# Mutations in a minibinder against a single-stranded DNA-binding protein

The target was a single-stranded DNA-binding protein from a Chloroflexota bacterium.

Target sequence: MRQRSYSMFFQVQAFGKVERDPELHIAKDGTPFSEFSLAVTKKRCVEDVTIWLFCYAWGGQAETIKRSVTEGSMLFVQGDFTPHRYTTEDGKQGLSLEVNVEKFSFVDGSKLQGNGQQLCEL

Starting binder, the first reference: QNNLPDWLVEEIRAEARERLRRSRNPFQEAFRFPVPDPDGDDTYYLRVYAERAPGPDGRPRWRLAVYVVDEDDFGSGPLPPEPAAILRLD

A model of the two together, with the target as the first chain:
């Protein structure tokens, strides 16, 4: 009986606002890498909650992001959730909410009218 | 703890000050940047995790956990078990 290993994954989909213009880096081998922070505000009936995702992308997509995405851009993002634990002062640990972006698109408000933006207006 | 040469710490502080000055996140920031070695062909690949923490005057200050990683780990790879430096920004 052959054993098989299974790859586990965690994907996220988020719609949010870009907090600052993306940064672009060129690695030594010429591979571009970009990063940006995405603020996702969920409407709650009691109070709104904002979560920041630290998004990054590689290759041609990274260059496209740098050219076309700016502070305030409204983006749909889909990718691997890649959180990292890090150690802070006194040996305490933090957790970074990071996303390796596989897909993104600009969101025109008219294209989203039938979906998620009215969930809490009941 | 700081296992990095002083010139690299200065580069990290300068970059972090620039990136964090405009932050609207009340809790944390995460960012990455490369620093070319001034004496060679190598590049340091840095992953920086910043948290707001109370300063000596009670105002929030940034505290950085700085990791040096291999190029392949610059985006999404595992972090080393310990940071290379823990720094405070004024």
């Amino acid at each position: 009986m052959r054993q098989r290993s299974y790859s586990m994954f965690f994907q996220v989909q988020a719609f949010g606002k870009v907090e600052r213009d993306p940064e672009l880096h060129i690695a030594k081998d010429g591979t571009p890498f970009s990063e940006f922070s995405l603020a996702v505000t969920k409407k709650r009936c009691v109070e709104d909650v904002t979560i920041w995702l630290f998004c990054y992308a590689w290759g041609g997509q990274a260059e496209t992001i740098k050219r076309s995405v700016t502070e305030g851009s409204m983006l749909f993002v889909q990718g691997d959730f890649t959180p990292h634990r890090y150690t802070t002062e006194d040996g305490k640990q933090g957790l970074s909410l990071e996303v390796n972006v596989e897909k993104f698109s600009f969101v025109d408000g008219s294209k989203l009218q039938g979906n998620g933006q009215q969930l809490c207006e009941l | 703890q700081n296992n990095l040469p002083d010139w690299l710490v200065e580069e990290i502080r300068a970059e972090a000050r620039e990136r964090l000055r405009r932050s609207r996140n009340p809790f944390q920031e995460a960012f990455r940047f490369p620093v070319p070695d001034p004496d060679g062909d190598d590049t340091y690949y840095l992953r920086v995790y910043a948290e707001r923490a109370p300063g000596p005057d009670g105002r929030p200050r940034w505290r950085l956990a700085v990791y040096v990683v291999d190029e392949d780990d610059f985006g999404s790879g595992p972090l080393p078990p310990e940071p290379a430096a823990i720094l405070r920004l004024d």

All structures, and all gains, losses and ties in binding, were computed rather than measured.

## 1. Glu71Lys and Leu79Phe

Binder loop residues Glu71 and Leu79 respectively hydrogen-bonded to the backbone of target Lys28 and packed against target His84. The predicted effect of the mutations on binding was a reduction. Phe79 reached target His84, Arg85 and Tyr86, but Lys71 made no steady contact. The lost hydrogen bond may have outweighed the added packing.

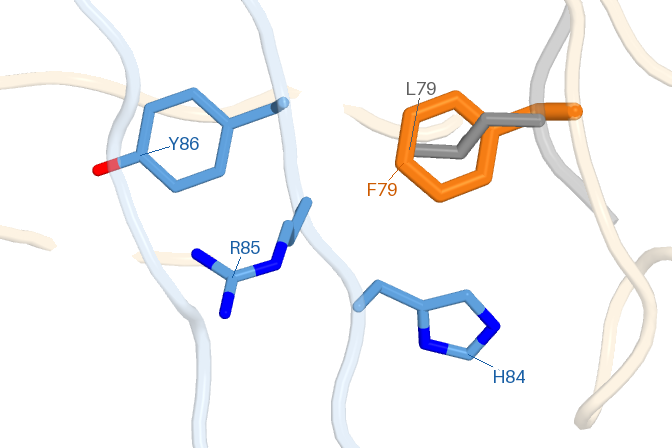
Leu79Phe beside target His84, Arg85 and Tyr86, with the old side chain gray, the new one orange and target residues blue. Dashes in these pictures mark polar contacts in a single prediction; the text counts only contacts that most of the models share.

## 2. Asn25Gln and Arg63Val

Binder Asn25 rested on target Trp52, and Arg63, in strand 3, formed a salt bridge with target Glu89. With these mutations, predicted affinity fell sharply. No reliable binding arrangement emerged. Valine cannot form the bridge, but either change could have been responsible.

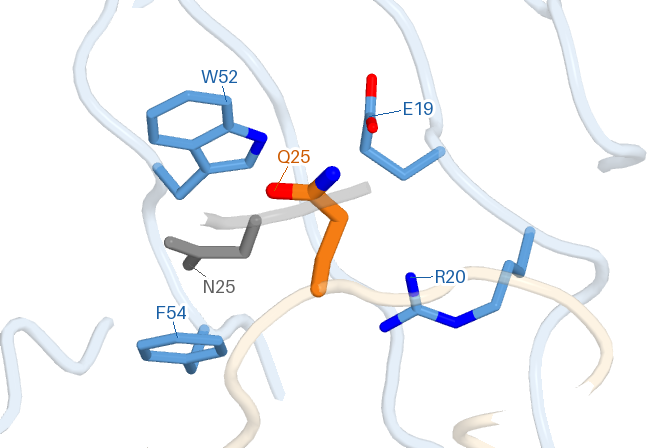
Asn25Gln, overlaid on the reference pose, near target Glu19, Arg20, Trp52 and Phe54.

## 3. Ala65Trp and Phe74His

Binder Ala65 grazed target Tyr86 and Thr87, while Phe74 packed against target His25 and Phe33. The prediction flagged little change in affinity, and the reference stayed. Trp65 packed on target Tyr86 and Thr88, and His74 shifted to target Trp58. New contacts may have offset those lost.

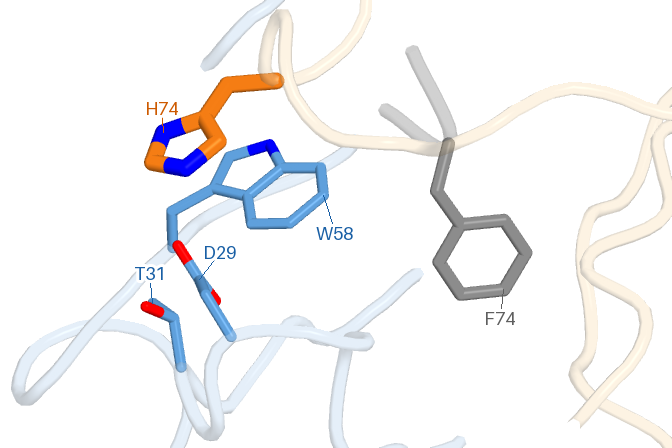
Phe74His near target Asp29, Thr31 and Trp58, with the old binder overlaid on the new pose.

## 4. Arg63His and Leu79Phe

Binder Arg63 paired with target Glu89, and Leu79 touched target His84. Predicted binding placed this design below the reference. His63 replaced the salt bridge with a hydrogen bond. Phe79 still touched target His84, but binder Ser76 and Gly77 lost their backbone hydrogen bonds to it, suggesting a disturbed loop.

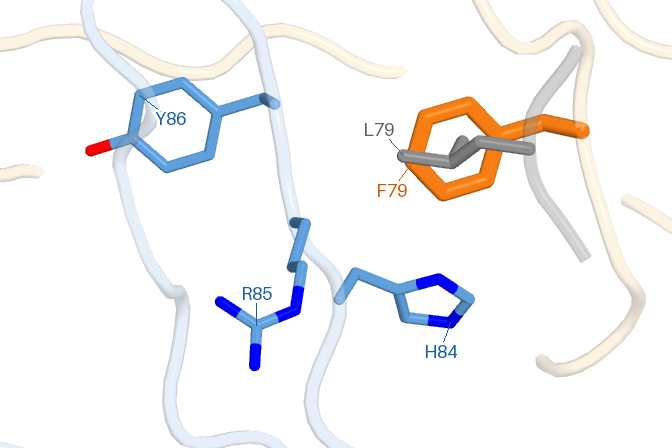
Leu79Phe near target His84, Arg85 and Tyr86.

## 5. Arg24Val and Ser76Lys

Binder Arg24 formed a salt bridge with target Glu71, and Ser76 contacted target Tyr56 and His84. The predicted effect on binding was neutral, so neither mutation was kept. Both new residues only brushed the target, suggesting that the original loop contacts contributed little.

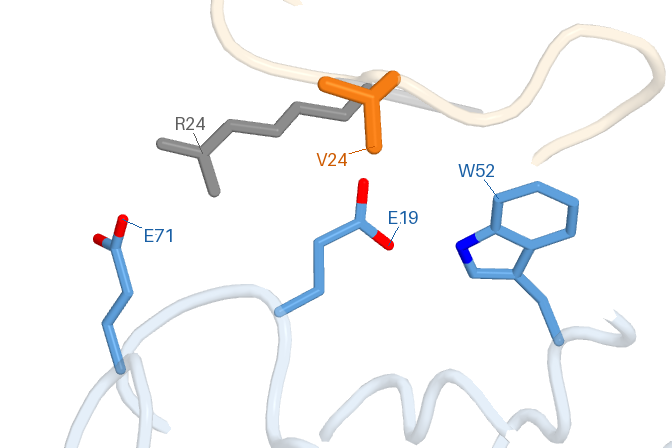
Arg24Val near target Glu19, Trp52 and Glu71.

## 6. Gln1Leu and Glu51Tyr

Binder Gln1 had no steady target contact. Glu51, in strand 2, hydrogen-bonded to target Tyr86 and packed against it and Thr88. With these mutations, predicted affinity climbed, and the design became the reference. Tyr51 kept the packing and hydrogen-bonded to target Glu89, while Leu1 made no lasting contact. An uncharged ring probably suited this patch better than a carboxylate near the acidic Glu89.

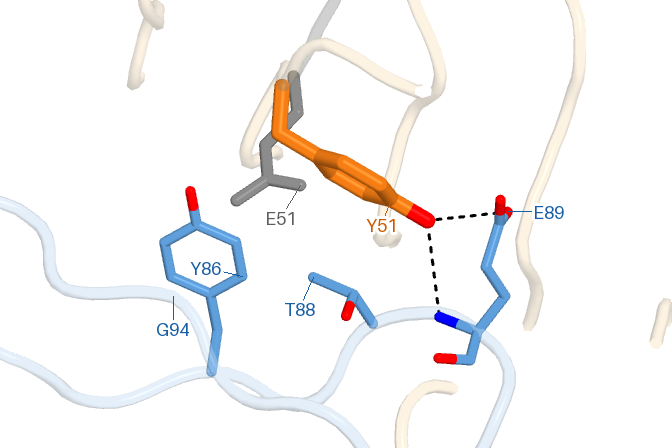
Glu51Tyr beside target Tyr86, Thr88, Glu89 and Gly94.

## 7. Glu29Arg and Tyr67Met

Binder Glu29 only skimmed target Phe54 in this reference. Tyr67 packed on target Tyr86 and hydrogen-bonded to the Thr87 backbone. The prediction flagged essentially unchanged affinity, and the reference stood. Arg29 remained peripheral, and Met67 kept the packing without the hydrogen bond, which was apparently dispensable.

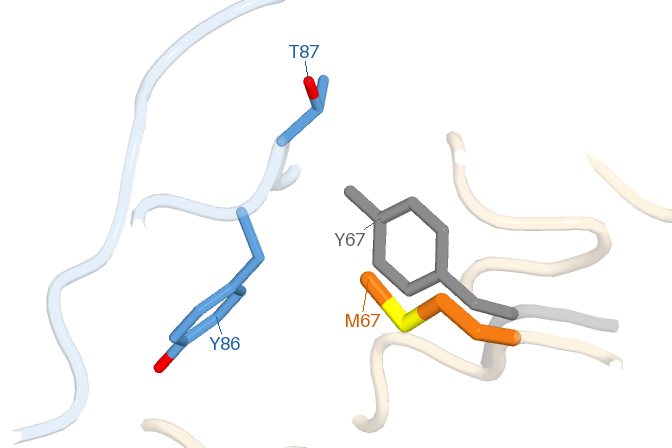
Tyr67Met beside target Tyr86 and Thr87.

## 8. Arg32Ala and Arg47Ala

Binder Arg32, in strand 1, contacted target Phe33 and Glu35 and formed a salt bridge with Glu98. Arg47, in strand 2, packed on and hydrogen-bonded to target His84. Predicted binding put this design far below the reference. It had no dependable pose. Truncating both long side chains probably removed too much interface, though their separate contributions were unresolved.

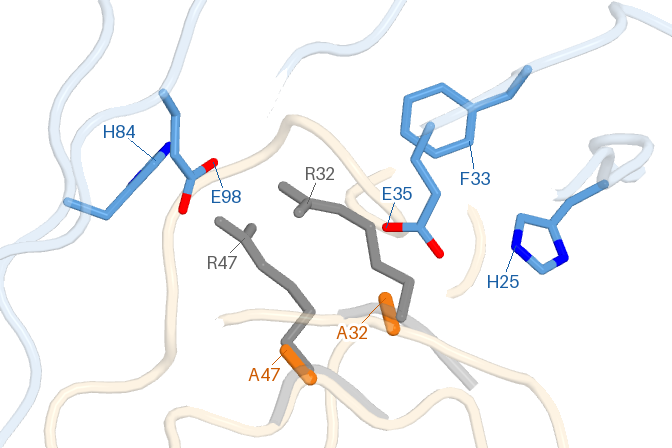
Arg32Ala and Arg47Ala, overlaid on the reference pose, near target His25, Phe33, Glu35, His84 and Glu98.

## 9. Arg22Tyr and Arg32Leu

Binder Arg22, in the helix, formed a salt bridge with target Glu71, and Arg32 contacted target Phe33, Glu35 and Glu98. The predicted effect on binding was an improvement, and both mutations were carried forward. Tyr22 had no steady contact, while Leu32 packed on target His25 and binder Arg47 paired with target Glu35. A compact hydrophobic side chain may have fitted this partly aromatic patch better than arginine.

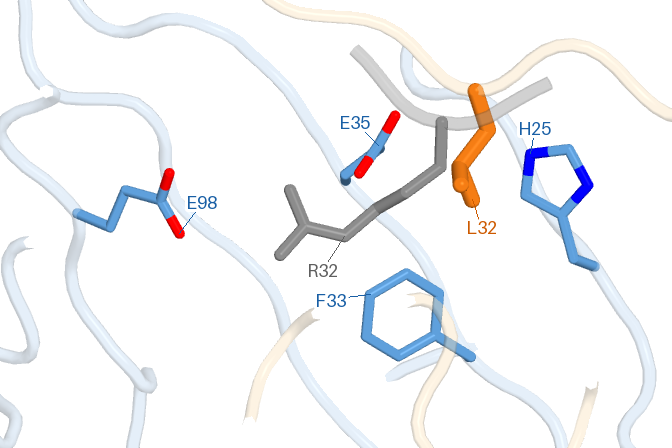
Arg32Leu near target His25, Phe33, Glu35 and Glu98.

## 10. Leu32His and Arg63Asp

Binder Leu32 packed on target His25, and Arg63 paired with target Glu89. With these mutations, predicted affinity slipped. His32 added contacts with target Phe33 and Glu35, but Asp63 put a negative charge beside target Glu89. Repulsion in place of a salt bridge was a plausible cause.

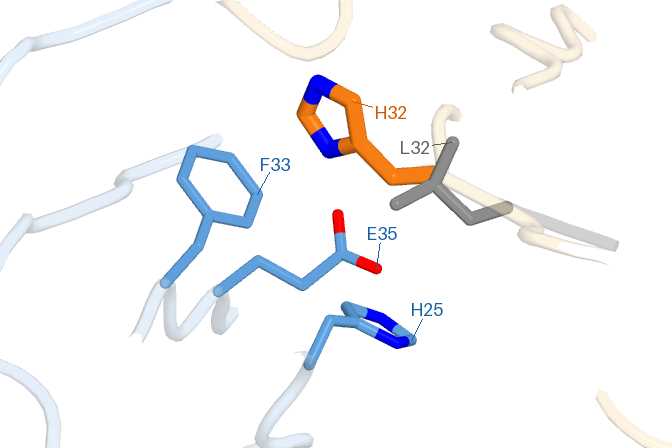
Leu32His beside target His25, Phe33 and Glu35.

## 11. Phe31His and Tyr45Ser

Binder Phe31 made only glancing contact with target Glu35, while Tyr45, in strand 2, packed on target His25. The prediction flagged an affinity loss. His31 stayed marginal, Ser45 lost contact, and binder Leu32 also left target His25. Uncovering that histidine probably contributed.

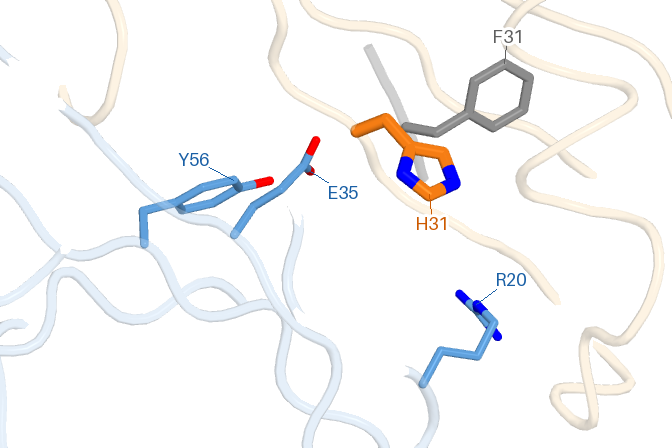
Phe31His near target Arg20, Glu35 and Tyr56.

## 12. Tyr22Arg and Tyr51Leu

Binder Tyr22 lacked a steady target partner. Tyr51 packed on target Tyr86 and Thr88 and hydrogen-bonded to the Glu89 backbone. Predicted binding placed this design above the reference, which it replaced. The restored Arg22 made no lasting contact. Leu51 packed against target Tyr86, Thr88, Lys92 and Gly94, and binder Arg63 paired with target Asp90. Close nonpolar fit at position 51 seemed to matter more than hydrogen bonding.

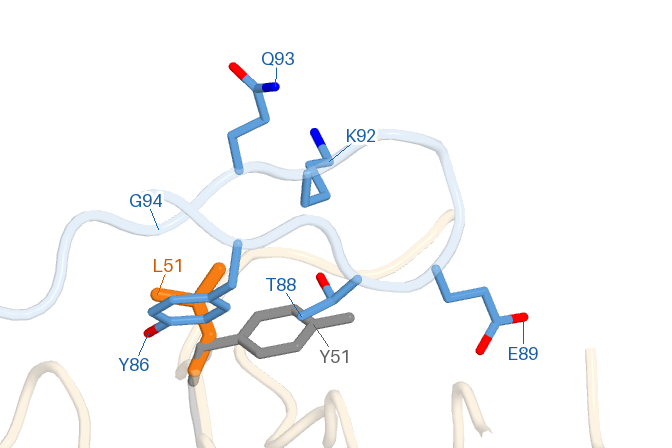
Tyr51Leu among target Tyr86, Thr88, Glu89, Lys92, Gln93 and Gly94.

## 13. Gln28Phe and Ala30Tyr

Binder Gln28 and Ala30, in strand 1, both packed on target Phe54. Gln28 also hydrogen-bonded to target Tyr86 and the Leu95 backbone. The predicted effect on binding was a large reduction. Both new rings touched target Phe54, and Tyr30 reached Glu35, but the glutamine's hydrogen bonds and much of binder Leu51's packing disappeared. The added bulk may have pushed the surfaces apart.

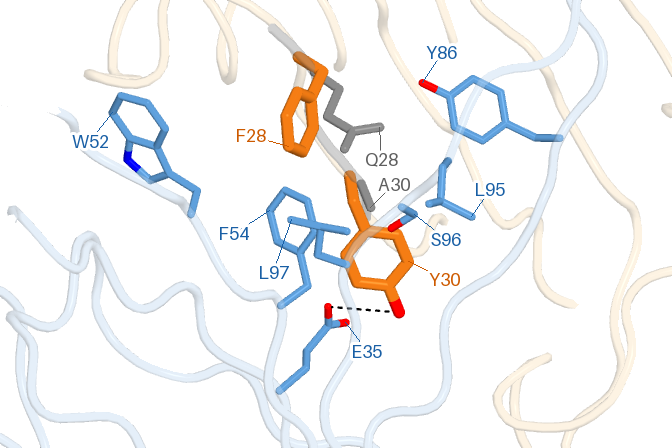
Gln28Phe and Ala30Tyr near target Glu35, Trp52, Phe54, Tyr86 and Leu95.

## 14. Gln28Val and Tyr45Lys

Binder Gln28 contacted target Phe54, Tyr86 and Leu95, and Tyr45 lay against target His25. With these mutations, predicted affinity dropped steeply. Val28 retained only the Phe54 packing, and Lys45 sat near the like-charged target Lys28. Both repulsion and the missing amide may have contributed; neither large nor small hydrophobic residues reproduced the glutamine's hydrogen bonds.

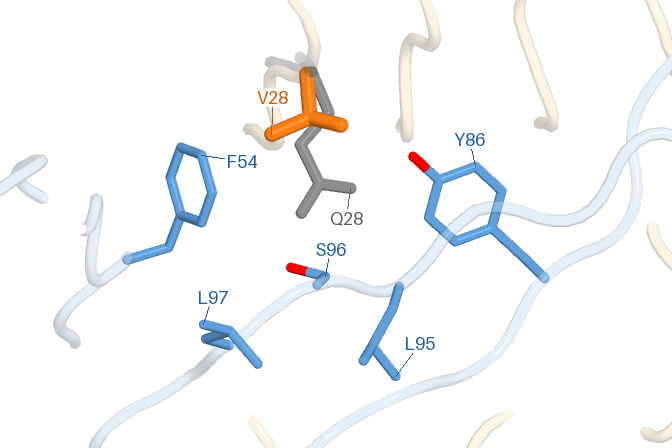
Gln28Val near target Phe54, Tyr86, Leu95, Ser96 and Leu97.

## 15. Glu29Arg and Leu32Arg

Binder Glu29 now formed a salt bridge with target Arg20, and Leu32 packed on target His25, Phe33 and Glu35. The prediction flagged a large affinity loss. Arg29 paired with target Glu19 and Arg32 with target Glu98, but binder Phe27 and Tyr45 lost their packing on target Trp52 and His25, respectively. The new salt bridges apparently did not compensate. Glu29Arg had been tolerated in design 7, pointing tentatively to position 32 or the combination.

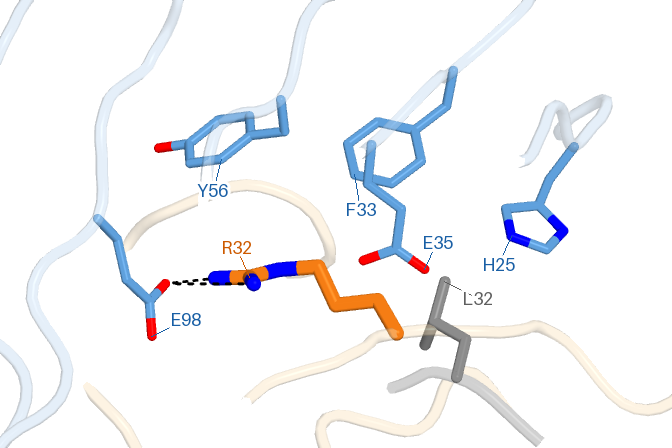
Leu32Arg near target His25, Phe33, Glu35, Tyr56 and Glu98.

## 16. Tyr49Glu and Arg63Gln

Binder Tyr49, in strand 2, packed on target Tyr86 and Ser96 and hydrogen-bonded to His84 and Glu98. Arg63 contacted target Thr88 and Asp90. Predicted binding left this design far below the reference. No convincing complex was obtained. Removing a ring and a positive charge while adding a carboxylate near target Glu98 probably suited this acidic region poorly.

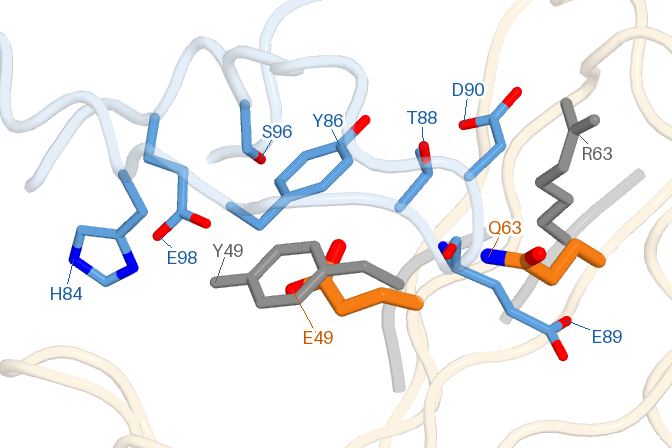
Tyr49Glu and Arg63Gln near target His84, Tyr86, Thr88, Glu89, Asp90, Ser96 and Glu98.

## 17. Glu29Ile and Tyr49Ser

Binder Glu29 paired with target Arg20, and Tyr49 spanned target His84, Tyr86, Ser96 and Glu98. The predicted effect on binding was a marked reduction. Ile29 packed on target Trp52, which binder Asn25 and Pro26 no longer did, and Ser49 touched only target Tyr86. Serine was probably too short to replace the tyrosine, although the lost salt bridge may also have mattered.

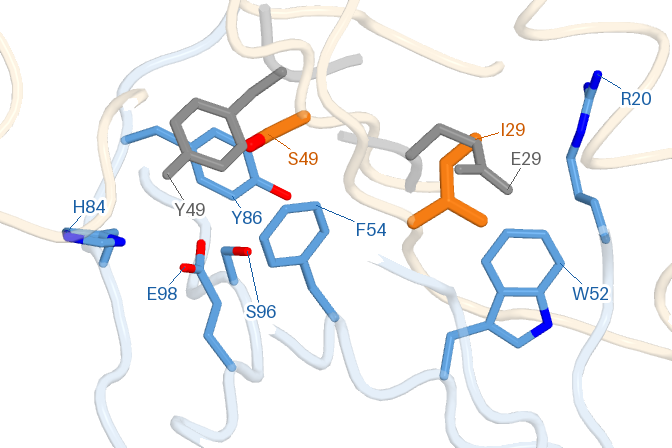
Glu29Ile and Tyr49Ser near target Arg20, Trp52, Phe54, His84, Tyr86, Ser96 and Glu98.

## 18. Ala65Ser and Gly75Arg

Binder Ala65, in strand 3, packed on target Tyr86, and loop residue Gly75 grazed target His84. With these mutations, predicted affinity declined. Ser65 added a hydrogen bond to the target Thr87 backbone, and Arg75 reached target Trp58 and Asn100. Binder Leu51, however, lost packing on target Tyr86, Lys92 and Gly94, which may have outweighed those additions.

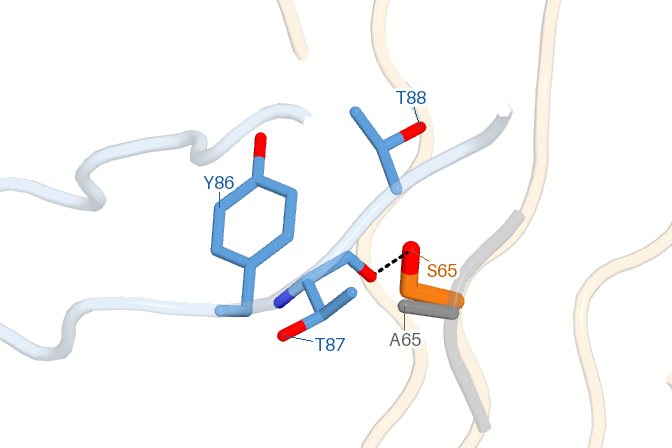
Ala65Ser beside target Tyr86, Thr87 and Thr88.

## 19. Ser23Gly and Leu79Ala

Binder loop residue Ser23 brushed target Arg20, and Leu79 packed on target His84. The prediction flagged a substantial affinity loss. Gly23 remained peripheral, Ala79 hardly reached target His84, and binder Ala65 and Glu71 also lost contacts. Reduced packing and a more flexible loop were both plausible causes.

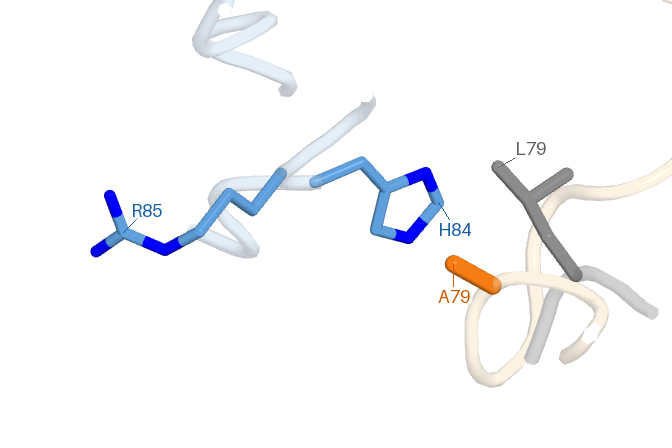
Leu79Ala near target His84 and Arg85.

## Final design and target preferences

Design 12 was the best overall, with a confidently modelled interface and predicted binding far better than that of the starting binder. It carried Gln1Leu, Arg32Leu and Glu51Leu, position 22 having reverted to arginine.

Final sequence: LNNLPDWLVEEIRAEARERLRRSRNPFQEAFLFPVPDPDGDDTYYLRVYALRAPGPDGRPRWRLAVYVVDEDDFGSGPLPPEPAAILRLD

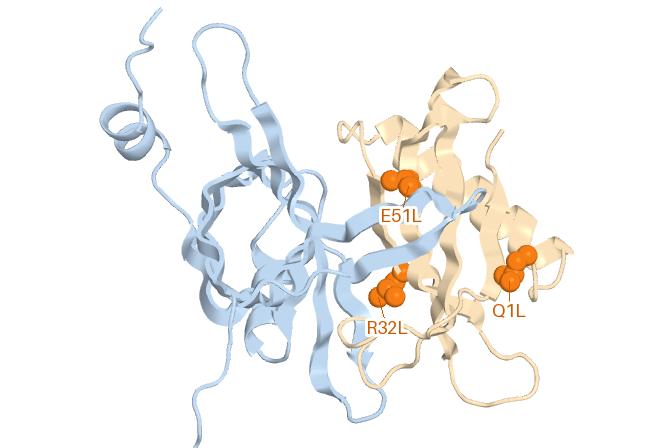
The final complex, with the target pale blue, the binder pale orange and side chains that differ from the start as orange spheres.

Because mutations came in pairs, preferences at single positions remained inferences. The predictions favored leucine at binder position 32, against target His25, Phe33 and Glu35, and at position 51, against target Tyr86, Thr88, Lys92 and Gly94. They also favored keeping the binder's Gln28 amide for hydrogen bonds to target Tyr86 and Leu95, its Tyr49 ring and hydroxyl between target His84 and Glu98, and Tyr45 on target His25. Binder Arg47 and Arg63 supplied positive charge opposite target Glu35 and Asp90. Binder residues 25 to 27 covered target Trp52, small Ala30 lay against target Phe54, and medium-sized Leu79 suited target His84.

The predictions disfavored acidic residues at binder positions 49 and 63, lysine at 45, hydrophobic replacements at 28, and shortening the side chains at 45, 49 or 79. Added hydrogen bonds or salt bridges tended not to help when existing packing was lost.